The target is a bacterial protein annotated as RNA signal recognition particle, or possibly one domain of it. Its site is a methionine-rich surface of helices, loops and a strand, bordered by polar residues.

Target sequence: MSYVNGFVAAVPSANREKFKEHADIAAAIFKENGALSVVECWGNDVPDGKVTSFPMAVKLKADETVVLGWLIWPDKATSDAAMEKMMADPRMQPDVNPMPFDGQRMIFGGFDIIVKA

Starting minibinder, 87 residues: MTDSDVLVLILEQLVKLFRSGAERITFRDVYKKLKKDNGVTDKKRARRIIRKFDEHIAFMLVFVGLQVDVSLSDDKYSDEDIVIELN

This is the structural model for those sequences.
Amino acid sequence: MSYVNGFVAAVPSANREKFKEHADIAAAIFKENGALSVVECWGNDVPDGKVTSFPMAVKLKADETVVLGWLIWPDKATSDAAMEKMMADPRMQPDVNPMPFDGQRMIFGGFDIIVKA
Amino acid sequence: MTDSDVLVLILEQLVKLFRSGAERITFRDVYKKLKKDNGVTDKKRARRIIRKFDEHIAFMLVFVGLQVDVSLSDDKYSDEDIVIELN
Repeated sequence: MSYVNGFVAAVPSANREKFKEHADIAAAIFKENGALSVVECWGNDVPDGKVTSFPMAVKLKADETVVLGWLIWPDKATSDAAMEKMMADPRMQPDVNPMPFDGQRMIFGGFDIIVKA
Repeated sequence: MTDSDVLVLILEQLVKLFRSGAERITFRDVYKKLKKDNGVTDKKRARRIIRKFDEHIAFMLVFVGLQVDVSLSDDKYSDEDIVIELN
């Protein structure tokens, strides 16, 4: 079964283009290191919620948009190795690829696929 | 050795320290390893890089399963002016 990393981020709405530029570089690195798919989505219709929501999960500010993304890998070991490689990749250095969002509010995790249709 | 090279070494040493069981890492802890293992002898440079890129460090560590808080203080002489803790 394939392995998934999922993430949710809060990105200043004005930074959509800058975020796409940053994300394109990261996606290239993931693909070079064995990712089967890289998808990143700009929030379109994301409810505020009362009990919980995507905005609550990332402490979304009024001038920010939720981003949802995922990476699909052949297995967890491939994902783990790719993350190690990305950490050292010169293209991810902050002077080359500045983060146009608050990386500390991003949530990230690994998941097994239990349903695929 | 560029500042980017040193930043990568900082990240690698932090991962190594956390994976060996540390839950709280000070500047003293990480610099000791940088000096011993990587020949990084410019202490002021290493401190400046961590302080400048604390948000980047926290971000990159998430991808390897390490969620941290970085605390910065003005007491440069203590070598505990930088504290990185698992949250």

Binder helix 1 lay along target residues E84, M87, A88, Q93 and P94, while helix 3 set F59, M60, F63 and V64 against the target's methionines. All structures and outcomes here come from prediction, and none was measured at the bench. Each mutant was made from the best design so far, called the baseline, and compared with it.

## Mutant 1: S4N and L7V

In binder helix 1, S4 rested against target Q93 and L7 against target P94. Together, S4N and L7V were predicted to be harmless, and the baseline stood. N4 hydrogen-bonded to Q93 and reached target P94 and D95, while the shorter V7 only grazed P94. A gain may have offset a loss, or neither mattered much.

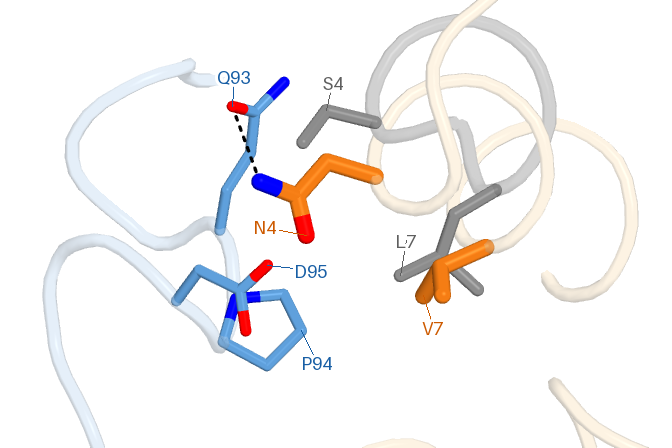
S4N and L7V beside target Q93, P94 and D95, with old side chains gray, new ones orange and target residues blue. These views use one predicted model apiece and draw its polar contacts as dashes; the text follows the consensus of the predictions, so the two can differ.

## Mutant 2: L7Y

L7Y put an aromatic ring in place of the leucine touching target P94. The prediction was neutral, and the change was not kept. Y7 still met P94, and small contacts came and went elsewhere, suggesting room for a larger residue but no reward for one.

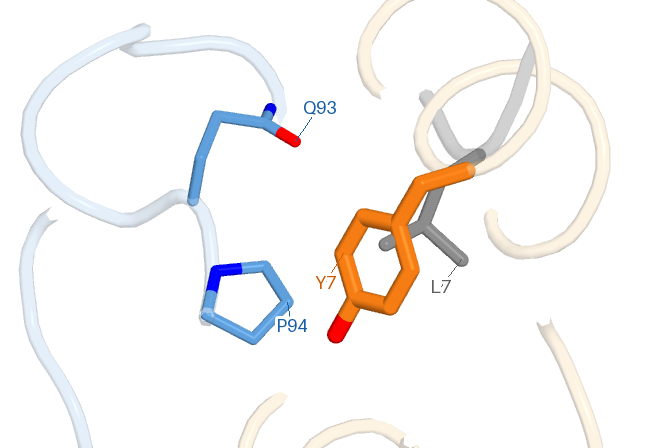
L7Y with target Q93 and P94.

## Mutant 3: L7K

L7K replaced the same leucine on target P94 with a charged residue. This was predicted to be harmful and was dropped. K7 kept the proline contact and hydrogen-bonded to target Q93, but binder F63 lost target M86. Since valine and tyrosine were tolerated, charge beside the nonpolar proline is a plausible cause.

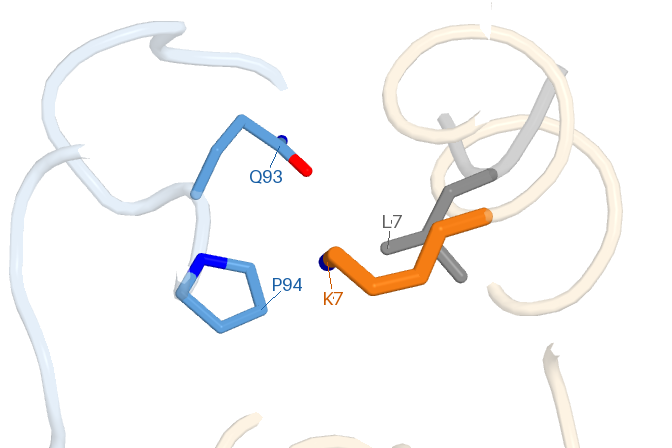
L7K with target Q93 and P94.

## Mutant 4: R19H and F59M

R19H replaced the helix 1 arginine salt-bridged to target E84, and F59M the helix 3 ring lying on target M99, F101, G103 and M106. The pair was predicted to be harmless, leaving the baseline unchanged. H19 had no steady partner, whereas M59 kept the ring's neighbours. The salt bridge seemed dispensable, and methionine an adequate hydrophobic substitute.

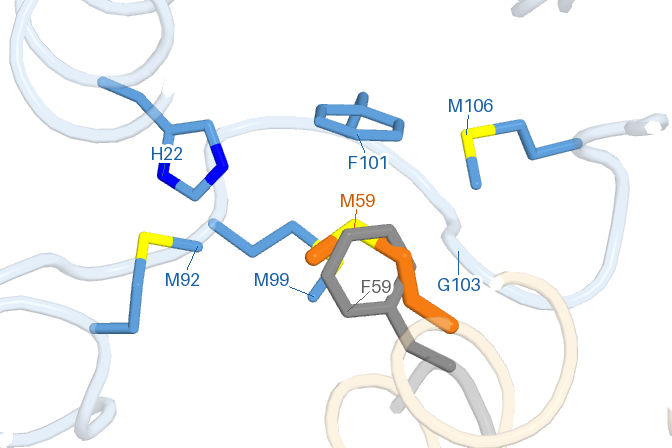
F59M among target M99, F101, G103 and M106.

## Mutant 5: L11F and V62A

L11F enlarged a helix 1 residue on target M87, and V62A trimmed a helix 3 residue on target F108. The predicted effect was neutral, and neither was kept. F11 stayed on M87, though binder V15 and V64 lost it, and A62 scarcely reached the target. The valine at 62 had apparently contributed little.

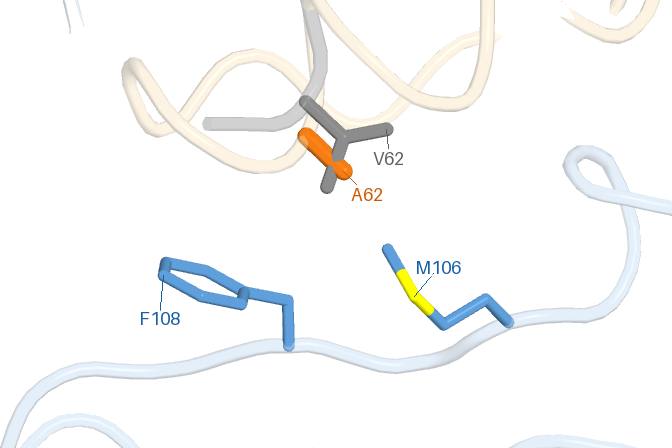
V62A near target M106 and F108.

## Mutant 6: S4N and F63Y

S4N, at the serine touching target Q93, came with F63Y in helix 3, where the ring lay among target M83, M86, M106 and F108. The combination was predicted to be harmless but was not adopted. N4 hydrogen-bonded to target D95, and Y63 added target F30 to the old contacts. The pocket seemed to accept a hydroxyl without benefiting.

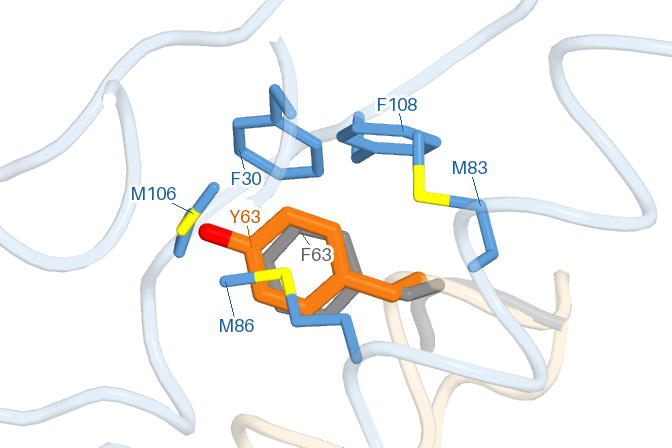
F63Y among target F30, M83, M86, M106 and F108.

## Mutant 7: R19K

R19K shortened the positive side chain paired with target E84. It made no appreciable difference to the prediction, so the baseline stayed. K19 made no lasting target contact, which supports the idea that this salt bridge was worth little, as is common where water competes for the charges.

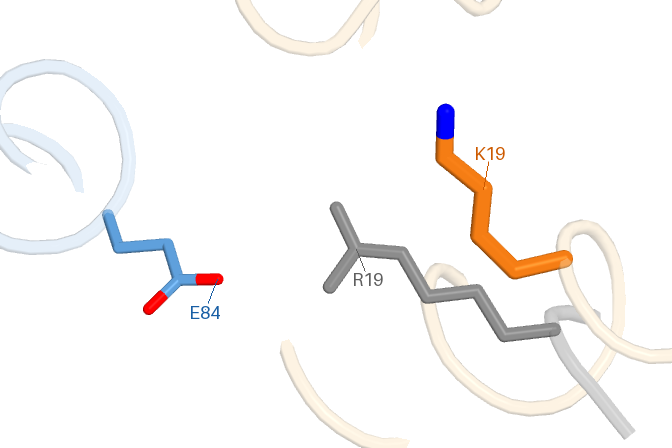
R19K and target E84.

## Mutant 8: F59Y and V62R

F59Y added a hydroxyl to the ring on target M99, F101, G103 and M106, and V62R replaced the valine on target F108. This mutant was predicted to be helpful and became the baseline. Y59 hydrogen-bonded to target H22, while R62 lay along target Q104 and M106 and bonded to their backbone. Polar anchors beside the hydrophobic patch may have steadied helix 3, though the mutant cannot apportion credit between the changes.

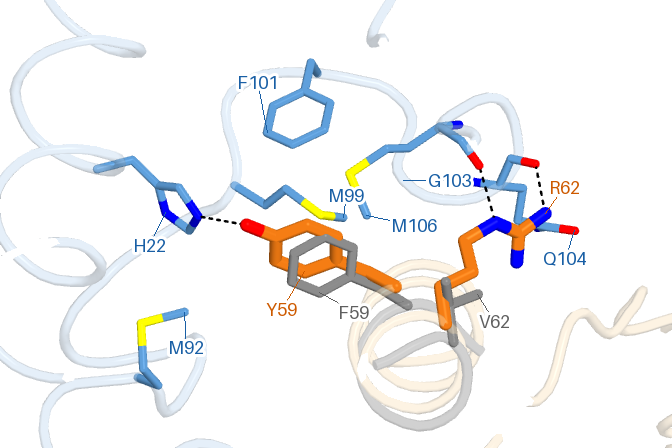
F59Y and V62R with target H22, M99, F101, Q104 and M106.

## Mutant 9: F63K

F63K removed the ring that now touched target F30, M83, M86, M106 and F108. Surprisingly, it was predicted to be harmless, though it was not kept. K63 held only M83 and F108, and binder Y59 lost its bond to target H22. Lysine's aliphatic stem may partly stand in for the ring, but the contacts do not really explain the tolerance.

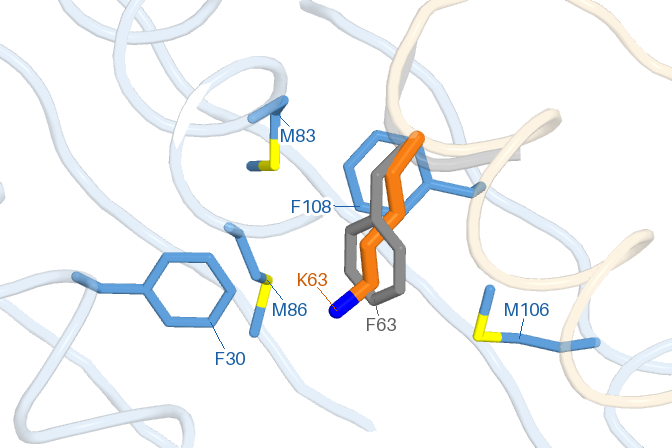
F63K among target F30, M83, M86, M106 and F108.

## Mutant 10: R62M

R62M took away the arginine bonded to the backbone of target Q104 and M106. The prediction was essentially unchanged, and arginine remained in the baseline. M62 settled against target M106 and F108, so nonpolar packing could apparently substitute for those hydrogen bonds.

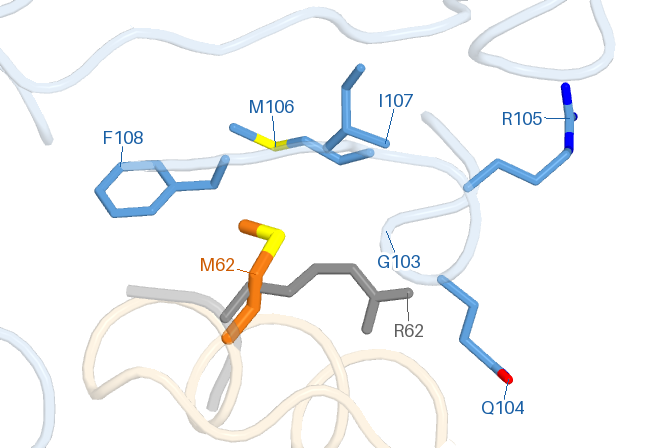
R62M beside the target segment from G103 to F108.

## Mutant 11: R62Q and V68F

R62Q shortened that same backbone-binding residue, and V68F enlarged a strand 2 valine that only brushed target Q104. The pair was predicted to be harmful and was discarded. Q62 bonded to the backbone of target G103 and M106, while F68 found no steady target contact. Either change could be responsible, and keeping backbone hydrogen bonds did not prevent the decline.

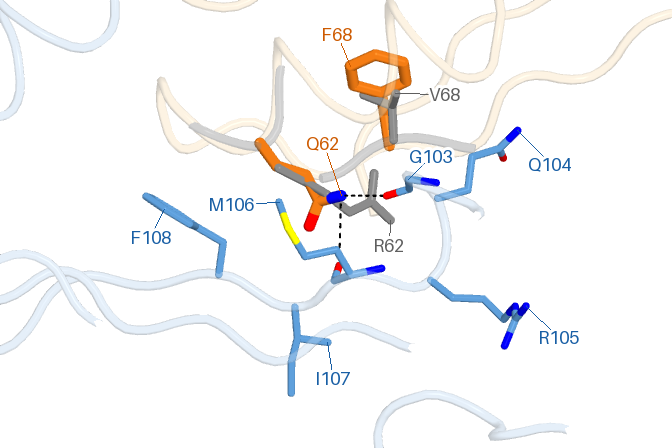
R62Q and V68F with target G103, Q104, M106 and F108.

## Mutant 12: R19V and M60R

R19V removed the partner of target E84, and M60R replaced the helix 3 methionine seated on target M86 and M87. Predicted to be harmful, the mutant was set aside. V19 lacked a stable contact, and R60 bonded to the backbone of both methionines but no longer packed against M86. Other replacements at 19 were tolerated, so suspicion falls on the charge at 60, although it was never tested alone.

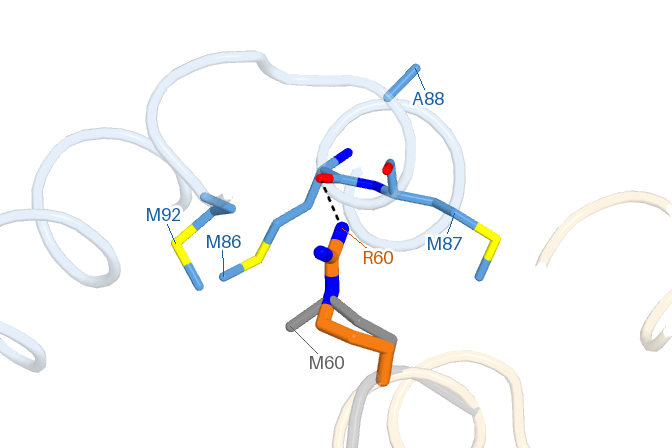
M60R with target M86, M87, A88 and M92.

## Mutant 13: F53N

F53N exchanged a helix 3 ring resting on target P94 for a small polar side chain. It was predicted to be helpful and joined F59Y and V62R in the baseline. N53 hardly reached P94, but binder E55 now met target D102, and the backbone of V70, in binder strand 2, hydrogen-bonded to target Q104. Removing bulk may have let the binder settle better against this stretch of the target.

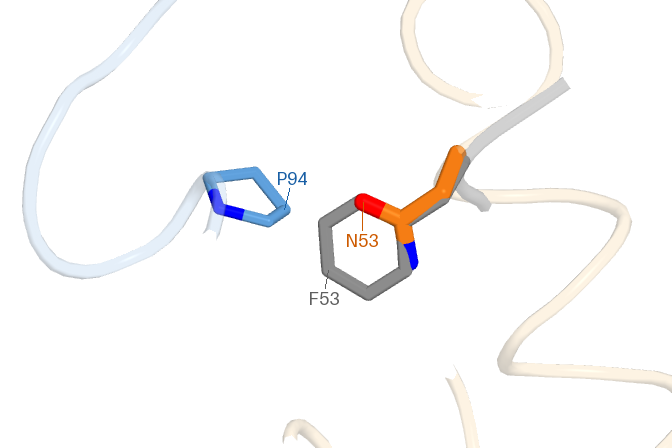
F53N beside target P94.

## Mutant 14: D54Y

D54Y enlarged a helix 3 aspartate that just skimmed target Q104. The change was predicted to be harmless and was not carried forward. Y54 leaned on Q104, while binder E55 lost target D102, perhaps trading one peripheral contact for another.

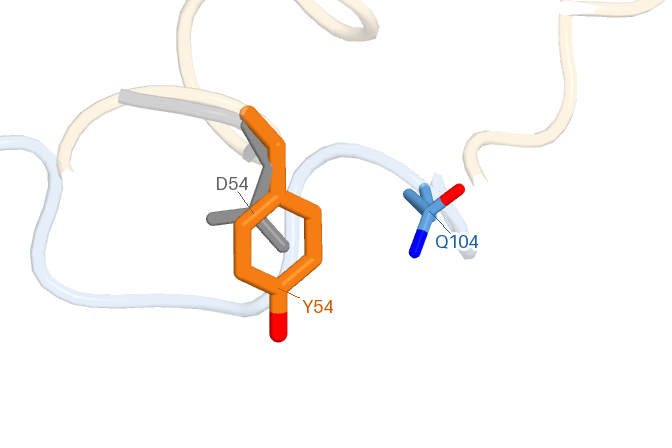
D54Y beside target Q104.

## Mutant 15: Y59A and R62L

Y59A removed the ring touching target H22, M99, F101 and M106, and R62L the arginine bonded to the backbone of target Q104 and M106. Even together they were predicted to be harmless, and the baseline held. A59 touched only M99, while L62 covered target M106, I107 and F108. Leucine's packing may have compensated, but in this background neither the ring nor those hydrogen bonds appeared essential.

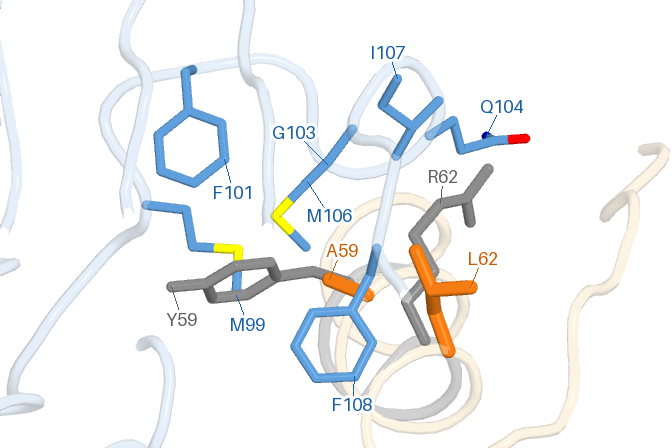
Y59A and R62L with target M99, F101, M106, I107 and F108.

## Mutant 16: E55A

E55A removed a helix 3 glutamate lying against the like-charged target D102. The predicted outcome was neutral, so E55 stayed. A55 made only glancing contacts, and any relief from repulsion may have been cancelled by the lost packing.

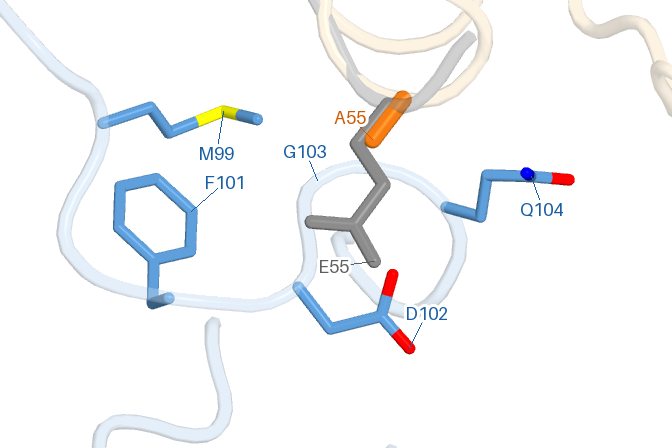
E55A near target M99, D102, G103 and Q104.

## Mutant 17: V8M and A58Q

V8M lengthened a helix 1 residue on target A88, and A58Q a helix 3 residue on target Q104. This combination was predicted to be harmful and was not kept. Both held their partners, and Q58 added a hydrogen bond to Q104, but binder E55, M60 and R62 lost packing on target D102, M86 and Q104, respectively. Extra bulk at either position may have shifted the binder's seating.

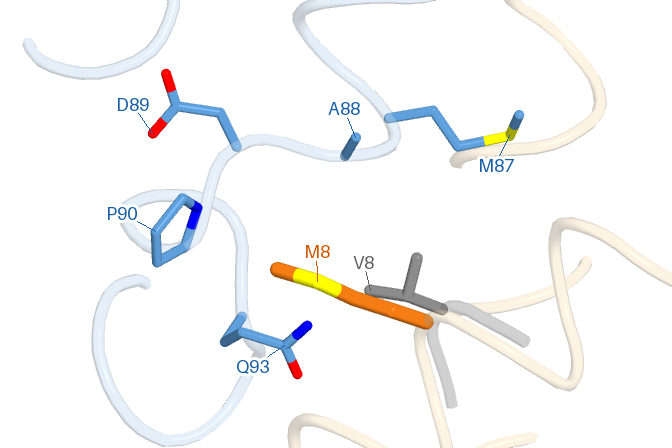
V8M near target M87, A88, P90 and Q93.

## Mutant 18: D54A and F63Y

D54A trimmed the aspartate skimming target Q104, and F63Y altered the ring among target F30, M83, M86, M106 and F108. They were predicted to be harmless, without displacing the baseline. A54 had no regular contact, and Y63 kept the same neighbours, again suggesting a pocket indifferent to the hydroxyl.

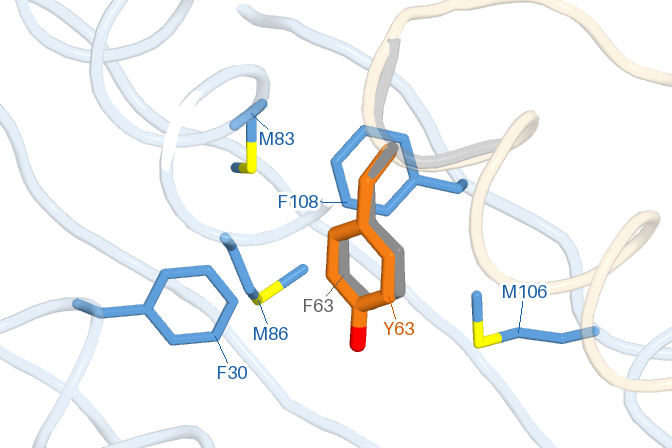
F63Y with target F30, M83, M86, M106 and F108.

## Mutant 19: R62Y

R62Y put a ring in place of the arginine running along target Q104 and M106. It was predicted to be severely harmful and was rejected. Y62 touched only target F108 and made no backbone bonds, while binder A58 lost Q104 and Y59 lost its bond to target H22. Methionine and leucine had given up the backbone bonds without penalty, so the likelier cause is a rigid, bulky ring disturbing the fit of helix 3.

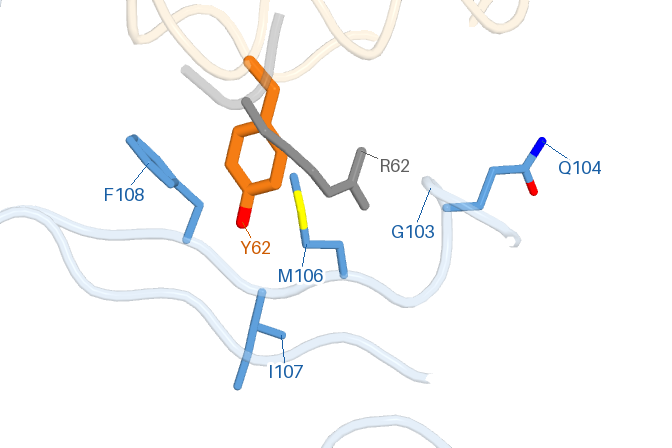
R62Y with target Q104, M106, I107 and F108.

## The best design

Mutant 13, carrying F53N, F59Y and V62R, ranked best overall. It stood far above the start, and its interface was confidently predicted.

Final sequence: MTDSDVLVLILEQLVKLFRSGAERITFRDVYKKLKKDNGVTDKKRARRIIRKNDEHIAYMLRFVGLQVDVSLSDDKYSDEDIVIELN

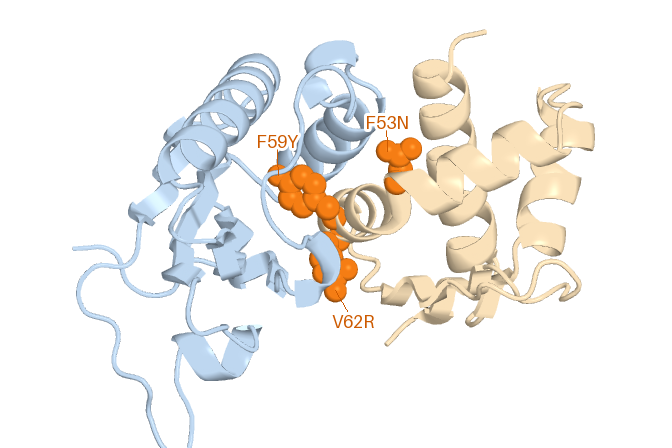
The whole final complex, with the target pale blue, the binder pale orange and the side chains changed by F53N, F59Y and V62R as orange spheres.

## What this target wants

The predictions favored binder helix 3 lying across the target's methionine-rich patch, with positions 59, 60, 62 and 63 at the centre of the interface. Tyrosine at 59 with arginine at 62 improved on phenylalanine with valine, adding hydrogen bonds to target H22 and the target backbone. Those bonds were replaceable: methionine at 62 did as well, as did leucine there with alanine at 59. Methionine suited position 60, against target M86 and M87. Phenylalanine or tyrosine made the fullest contacts at 63, although lysine was tolerated. At 53, near target P94, a small polar asparagine was preferred to phenylalanine.

Helix 1 supplied mostly nonpolar support, with positions 7, 8, 11 and 15 on target P94, A88 and M87. The predictions were largely indifferent to the salt bridge at 19 and to the changes tried at 4, 54 and 55.

They argued most strongly against tyrosine at 62, and also against lysine at 7. Arginine at 60, larger residues at 8 and 58, and glutamine at 62 with phenylalanine at 68 also deserve caution, though that evidence came from paired changes. Several disfavored mutants gained hydrogen bonds, so the fit of the whole helix seemed to matter more to predicted binding than any single polar contact.